# Fitting a minibinder to the helices of FAM136A

The site on FAM136A from Ectocarpus poses a problem of mixed chemistry. Its largely helical surface sets methionines, alanines and other nonpolar residues among glutamines, asparagines and charged groups. A binder has to cover the greasy parts without cutting polar groups off from water and leaving them unpaired.

Target sequence: MTEQDQQALQKGFQGLGDNIDRFYARPLQKAAYLCMSKCNDNSKMSSEAVAACMKRCEGPLQEINKVVQEEVGGLQNRMQRCAMDCAADAKDLIPAGAKEGDAVVERAMAQNIKCTSGCAKKHLALLPNIEAKIKAVAEMVAKSS

Starting binder, 63 residues: MKKMILLNLIRILKAFAKNGSGSEKDRKAYEALEALDEAVDVEGMSEEDGEKALDAILERYNS

Folding the sequences together gives this model.
């Protein structure tokens, strides 16, 4: 994987995180605070009932956070597996007794860099799909509140 | 796995842990991988010992 690939991954994940925070998490957090405010409007409710009411207000935000962790974690696990497979394939090209600088070792290194670059590009291309799934869940839970 | 391939893999996995959710698990994985990078690159750890250490890190922090 090249330095350019690493920078593209970092930028892509930072952009996804910024979008999730700005467009999905903050609106749901705001809705949760407004919901909690309403829980405290009724002076006839017991303190136990108010606490239970406010806990229910956090449900939509908790649901979106769970989906974010599942989707991002799943993508990261797939990228790890891809990179590990690349390393195994490159190692298999190197005969036992091969030395640093041998042509076969240089070809194995070049293959590994190309393979891991493909891993980075493939998984970076999936970020819009993951954001679309998160957006759909955020819209669904916002309608349910 | 040759030492240069191992170092490339360690550095890729460090980048993944750094760009993760920010969980304690991701932080601990990043710190362990950074220590392994230094041990292999600078402190003379063999490729075989480095591979065993990497497998142990991944087993501990991937569930």

None of these binders has been made or assayed, so every structure and outcome here is a prediction. Mutations are always in the binder, and each mutant is built from and compared with the incumbent, the best design so far.

## 1. K2F, L13S, S21Q

This triple mutant underperforms the starting design in silico. It changes two loop residues and puts a polar serine in place of a helix 1 leucine. Neither design docks convincingly, so there are no dependable contacts to explain the difference. The starting design remains the incumbent.

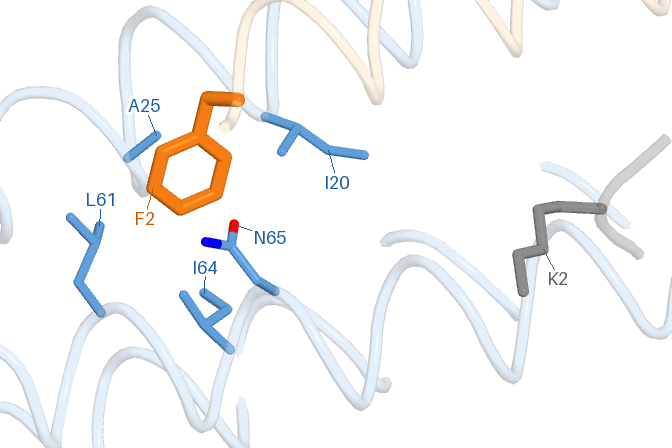
K2F near target Ile20, Ala25 and Ile64, with the old binder laid onto the new pose (old side chain gray, new one orange, target residues blue). Each close-up shows one of several predicted models, with close polar atoms joined by dashes; the description keeps to bonds found in a majority of the models.

## 2. I12V

I12V outperforms the starting design in silico by a wide margin and becomes the incumbent. The binder now settles into a well-defined pose, with Val12 in helix 1 resting against target Met1 and Thr116. Valine keeps isoleucine's branched, nonpolar character with one carbon fewer, which suggests that space here is tight.

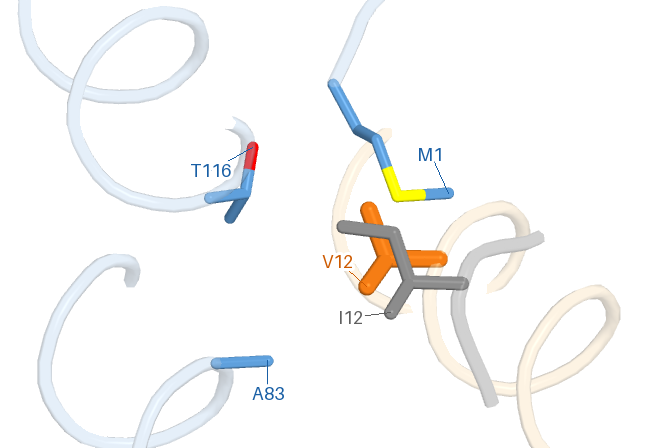
I12V with target Met1, Ala83 and Thr116.

## 3. N19D, D26S, E47D

Together these mutations underperform badly in silico and are discarded. In the incumbent, binder Asn19 lies against target Leu9, Gln10 and Phe13, binder Asp26 grazes Gln76, and binder Glu47 forms a salt bridge with Lys91. The mutant has no reliable pose. A charge beside the target's leucine and phenylalanine could be costly, as could shortening the salt-bridging acid, but the effects cannot be separated.

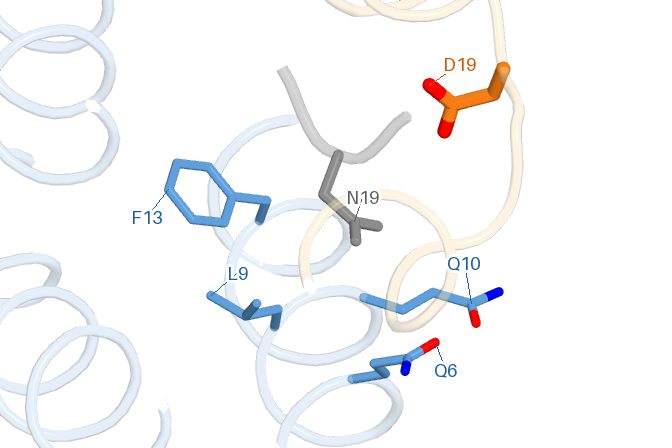
N19D with target Leu9, Gln10 and Phe13, the mutant laid onto the earlier design's pose.

## 4. M1L, M4N, D26I

The incumbent outperforms this mutant in silico and stays. Binder Met1 and Met4 originally lie against target Glu100, with Met4 also reaching Met109. The mutant docks differently: its Leu1 meets target Ile20, Ala25, Ile64, Asn65 and Val68, its Asn4 meets Gln69, and its Ile26 meets Gln6, where Asp26 brushed Gln76. With the whole binder relocated, these contacts say little about any single mutation.

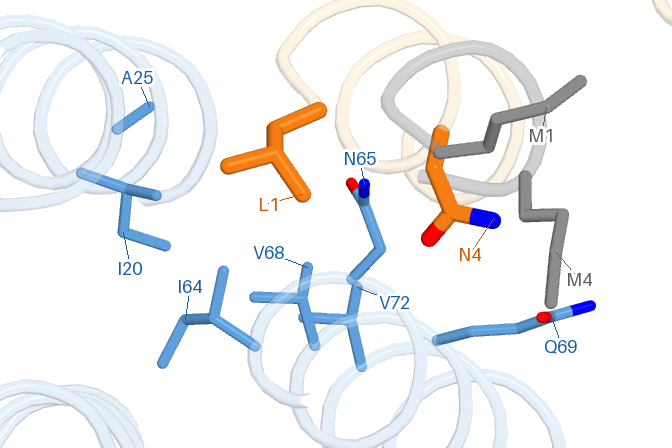
M1L and M4N near target Ile20, Ile64, Val68 and Gln69, with the old binder laid onto the new pose.

## 5. F16Y

F16Y underperforms in silico and is set aside. Phe16, in helix 1, nestles among target Leu9, Met79, Gln80 and Ala83. Tyrosine keeps all but Ala83 and gains a backbone hydrogen bond to target Gln76, while binder Met1 loses touch with Glu100. The added hydroxyl finds no evident partner and probably sits poorly in this mostly nonpolar patch.

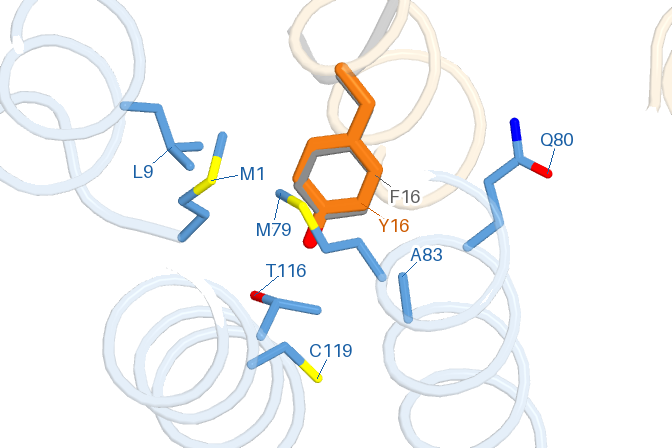
F16Y with target Leu9, Met79, Gln80 and Ala83.

## 6. N8H

N8H outperforms the incumbent in silico and takes its place. Asn8, in helix 1, only skims target Met109 and Asn112. Histidine hydrogen-bonds to Asn112 and the backbone of target Met1, and presses against Asn112, Ile113 and Thr116. Its ring offers both polar nitrogens and a flat packing surface, which apparently outweighs binder Ile5 losing contact with target Met109.

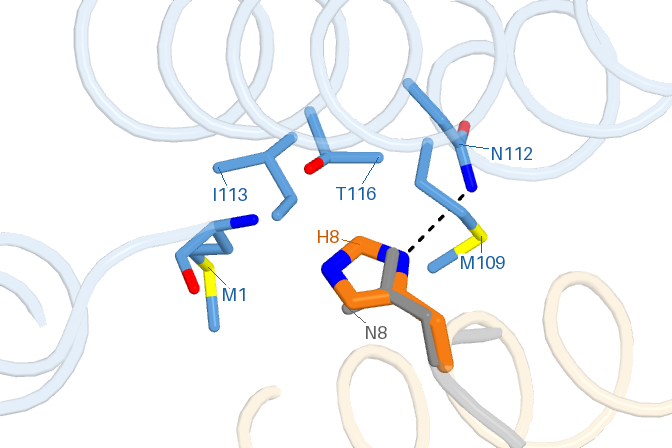
N8H with target Met1, Asn112, Ile113 and Thr116.

## 7. I5D

With I5D, the binder underperforms severely in silico, so Ile5 stays. This helix 1 isoleucine covers target Ala87, Ala90, Lys91 and Ile94, whereas the mutant has no dependable docking position. A short carboxylate is expensive to strip of water and likely a poor match for this largely hydrocarbon surface, even with a lysine nearby.

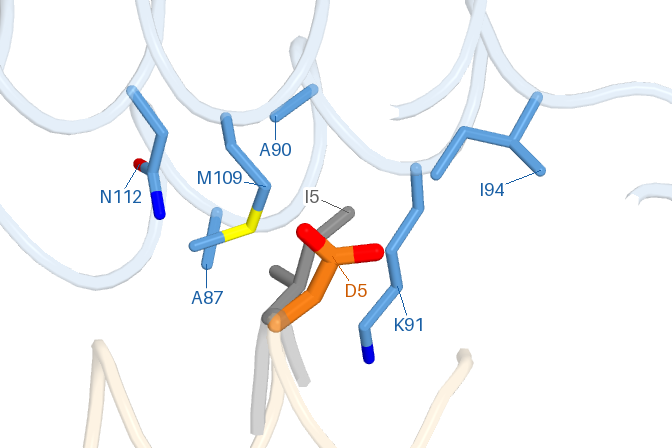
I5D with target Ala87, Ala90, Lys91 and Ile94, the mutant laid onto the earlier design's pose.

## 8. M4E, A15V, L54I

This combination outperforms the incumbent in silico, and all three mutations carry forward. In helix 1, Val15 adds target Met1 to the Gln6 contact that alanine made. Glu4 keeps methionine's contact with target Met109 but brings a like charge close to Glu100. In helix 3, Ile54 brushes target Met84, where leucine had no steady partner.

Elsewhere, binder Ile5 trades target Ile94 for Met109, binder Ser21 and Leu58 reach Val72 and Gln80 respectively, and binder Glu47 loses its salt bridge to Lys91. Better packing may outweigh the electrostatic costs, but no one mutation can take the credit.

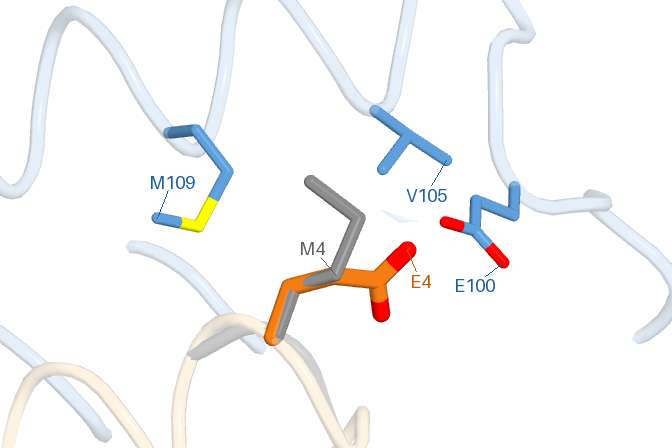
M4E with target Glu100, Val105 and Met109.

## 9. M1R, K2W, V12A

In silico, this mutant heavily underperforms the incumbent and is dropped. No credible pose remains. In the incumbent, binder Met1 rests on target Ala87 and Lys91, while binder Lys2 touches Ile94 and hydrogen-bonds to the Ala98 backbone. Binder Val12 sits against target Met1 and Thr116. A new charge at position 1, a bulky ring at 2 or a gap at 12 could each be responsible.

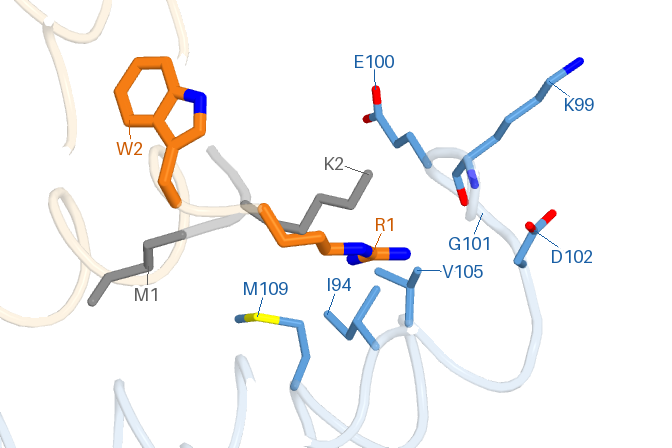
M1R and K2W near target Ile94, Lys99 and Glu100, the mutant laid onto the earlier design's pose.

## 10. S63H

S63H ties with the incumbent in silico and is not adopted. The binder's terminal serine just reaches target Gly73. Histidine lies against Gly73 and Gln76, hydrogen-bonds to Gln76 and makes a backbone hydrogen bond to Asn77. Binder Ile54 also settles onto target Met84, while binder Ile5 leaves Lys91. Bonds at a flexible chain end may gain little over bonds to water.

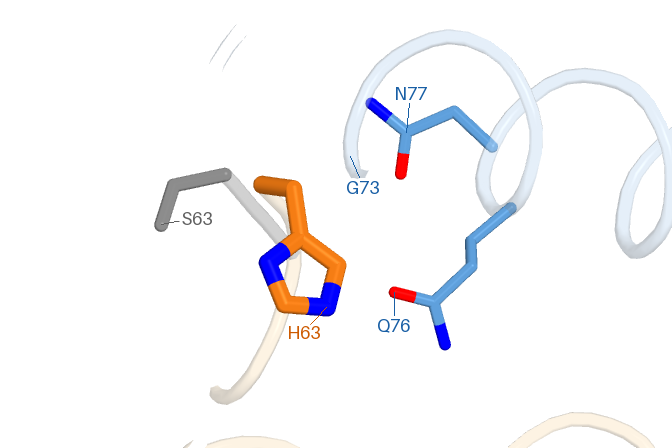
S63H with target Gly73, Gln76 and Asn77.

## 11. I5E

The I5E mutant underperforms in silico, leaving the incumbent in place. Binder Ile5 spans target Ala87, Ala90, Lys91 and Met109, but glutamate keeps only Met109. Binder His8 shifts its hydrogen bond from target Asn112 to Thr116, Ile54 closes on target Met84, and Glu4 escapes the charge of target Glu100. These adjustments seem not to repay the lost nonpolar cover.

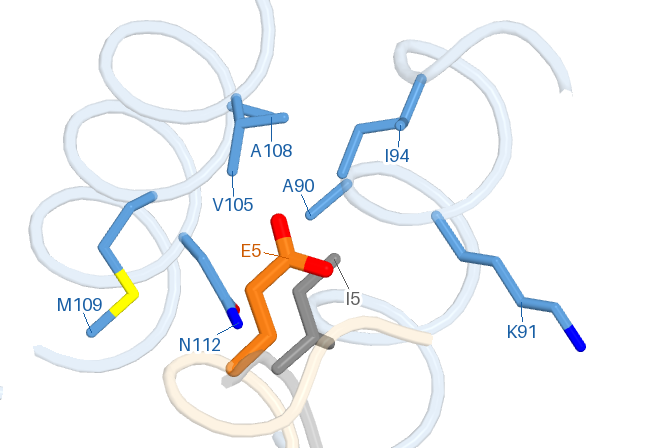
I5E with target Ala90, Lys91 and Met109.

## 12. L13P

L13P underperforms in silico by a large margin and is rejected. Binder Leu13 leans on target Gln80, and with proline the binder has no well-defined pose. Proline lacks the backbone NH that a helix needs, so it probably distorts helix 1, which carries most of the interface.

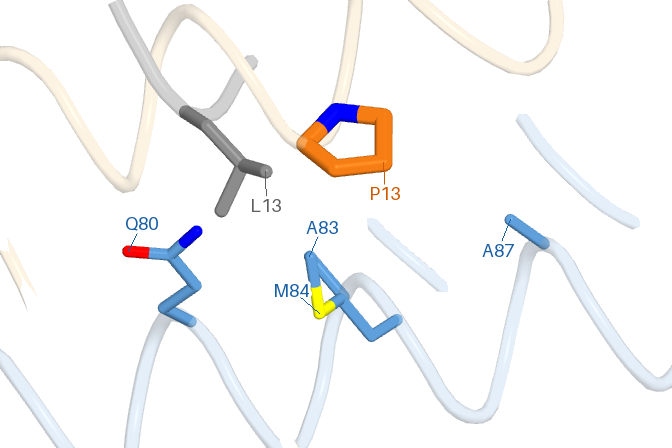
L13P with target Gln80, Ala83 and Met84.

## 13. F16I, N19F, D55S

This mutant performs about as well as the incumbent in silico and does not replace it. Binder Ile16 keeps target Met79, Gln80 and the backbone hydrogen bond to Gln76, adds packing against Gln76, and gives up Leu9 and Ala83. Binder Phe19 meets target Leu9, Gln10 and Phe13, just as asparagine did, and Ser55 loses aspartate's faint contact with target Met84.

Binder His8 trades its Asn112 contacts and Thr116 packing on the target for a hydrogen bond to Thr116 and packing against Met1. Position 16 may not need an aromatic ring, although the other mutations could mask a loss.

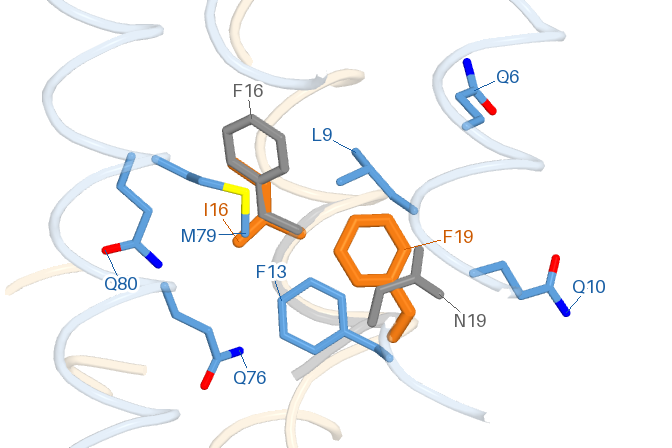
F16I and N19F with target Leu9, Gln10, Phe13, Met79 and Gln80.

## 14. M1E

The incumbent far outperforms M1E in silico and is retained. Binder Met1 lies on target Ala87 and Lys91, whereas glutamate leaves them and makes backbone-to-backbone hydrogen bonds with Ala98 and Glu100. Binder His8 also loses target Thr116, Asn19 loses target Phe13, and Asp26 loses its hydrogen bond to target Gln76. Removing a nonpolar anchor appears to loosen contacts well beyond the chain end.

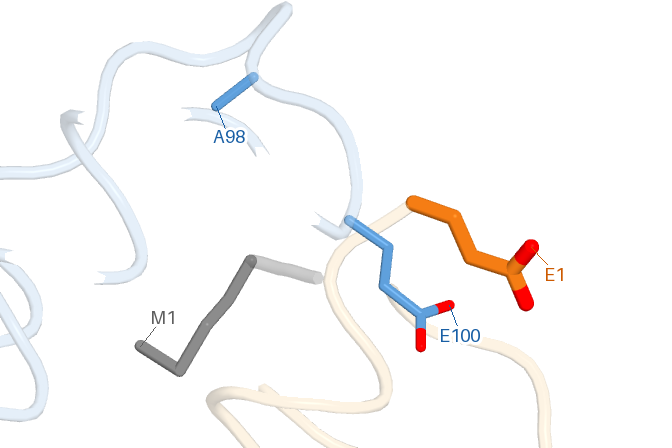
M1E with target Ala98 and Glu100, the old binder laid onto the new pose.

## 15. F16R

F16R sharply underperforms in silico and is not kept. The packing of binder Phe16 against target Leu9, Met79, Gln80 and Ala83 gives way to an uncertain pose. Arginine brings a positive charge to a patch with no acid to pair it. Alongside tyrosine and isoleucine, this suggests that the patch prefers pure hydrocarbon.

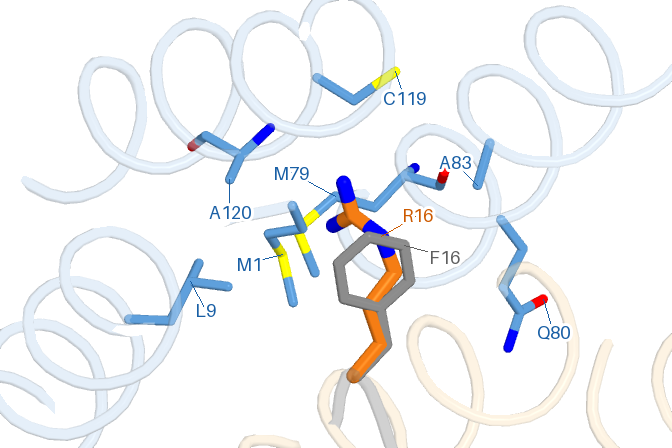
F16R with target Leu9, Met79, Gln80 and Ala83, the mutant laid onto the earlier design's pose.

## 16. I5T

I5T underperforms the incumbent in silico, and isoleucine stays. Where binder Ile5 sits firmly on target Ala87, Ala90, Lys91 and Met109, threonine only grazes Ala87, Ala90, Met109 and Asn112. Binder Glu4 loses target Met109 and Asn19 loses target Leu9, though Ile54 settles onto target Met84. Threonine is branched and uncharged like isoleucine, so together with the two acids it points to a need for nonpolar bulk.

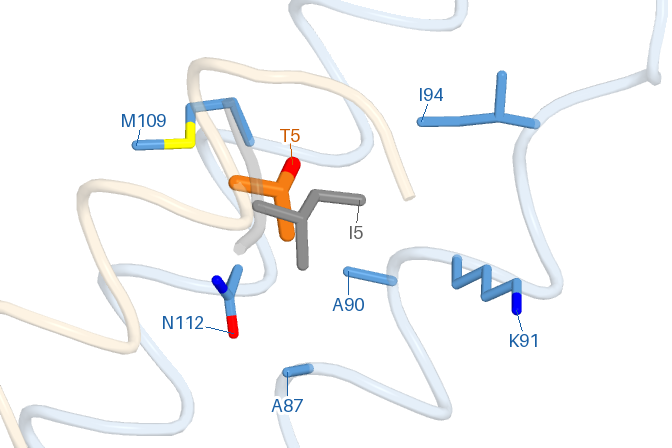
I5T with target Ala87, Ala90, Met109 and Asn112.

## The final design and what the target wants

The best design is mutant 8, which carries M4E, N8H, I12V, A15V and L54I. It far outperforms the starting design in silico and has a confidently predicted interface.

Final binder: MKKEILLHLIRVLKVFAKNGSGSEKDRKAYEALEALDEAVDVEGMSEEDGEKAIDAILERYNS

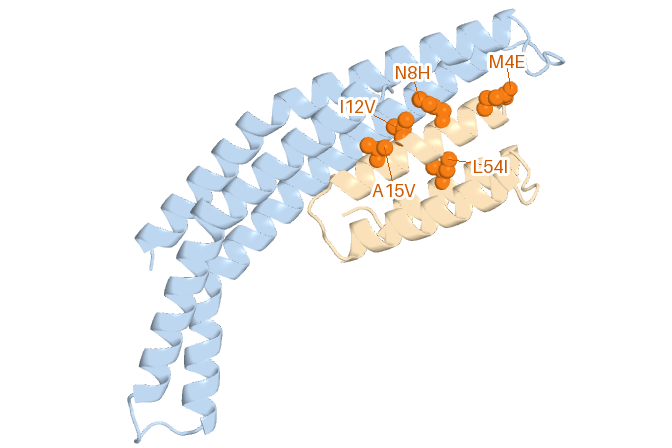
The whole final complex, with the target pale blue, the binder pale orange and side chains that differ from the start as orange spheres.

The predictions favor an intact helix 1 with a largely nonpolar face. Binder Ile5 covers target Ala87, Ala90, Lys91 and Met109, helped by binder Met1 at the chain end and binder Leu9 against target Ala83, Met84 and Ala87. Position 12 does best with a compact valine against target Met1 and Thr116. Position 16 favors a hydrophobe such as phenylalanine beside target Met79 and Gln80. At position 8, histidine both packs and hydrogen-bonds around target Asn112.

Further along the binder, Asp26 hydrogen-bonds to target Gln76, Glu51 pairs with target Lys91, and Leu58 rests on target Gln80 and Met84, though none is varied alone. Extra contacts at position 63 bring no predicted gain.

The predictions argue against glutamate at position 1, acidic or small polar side chains at 5, proline at 13, and a hydroxyl or positive charge at 16.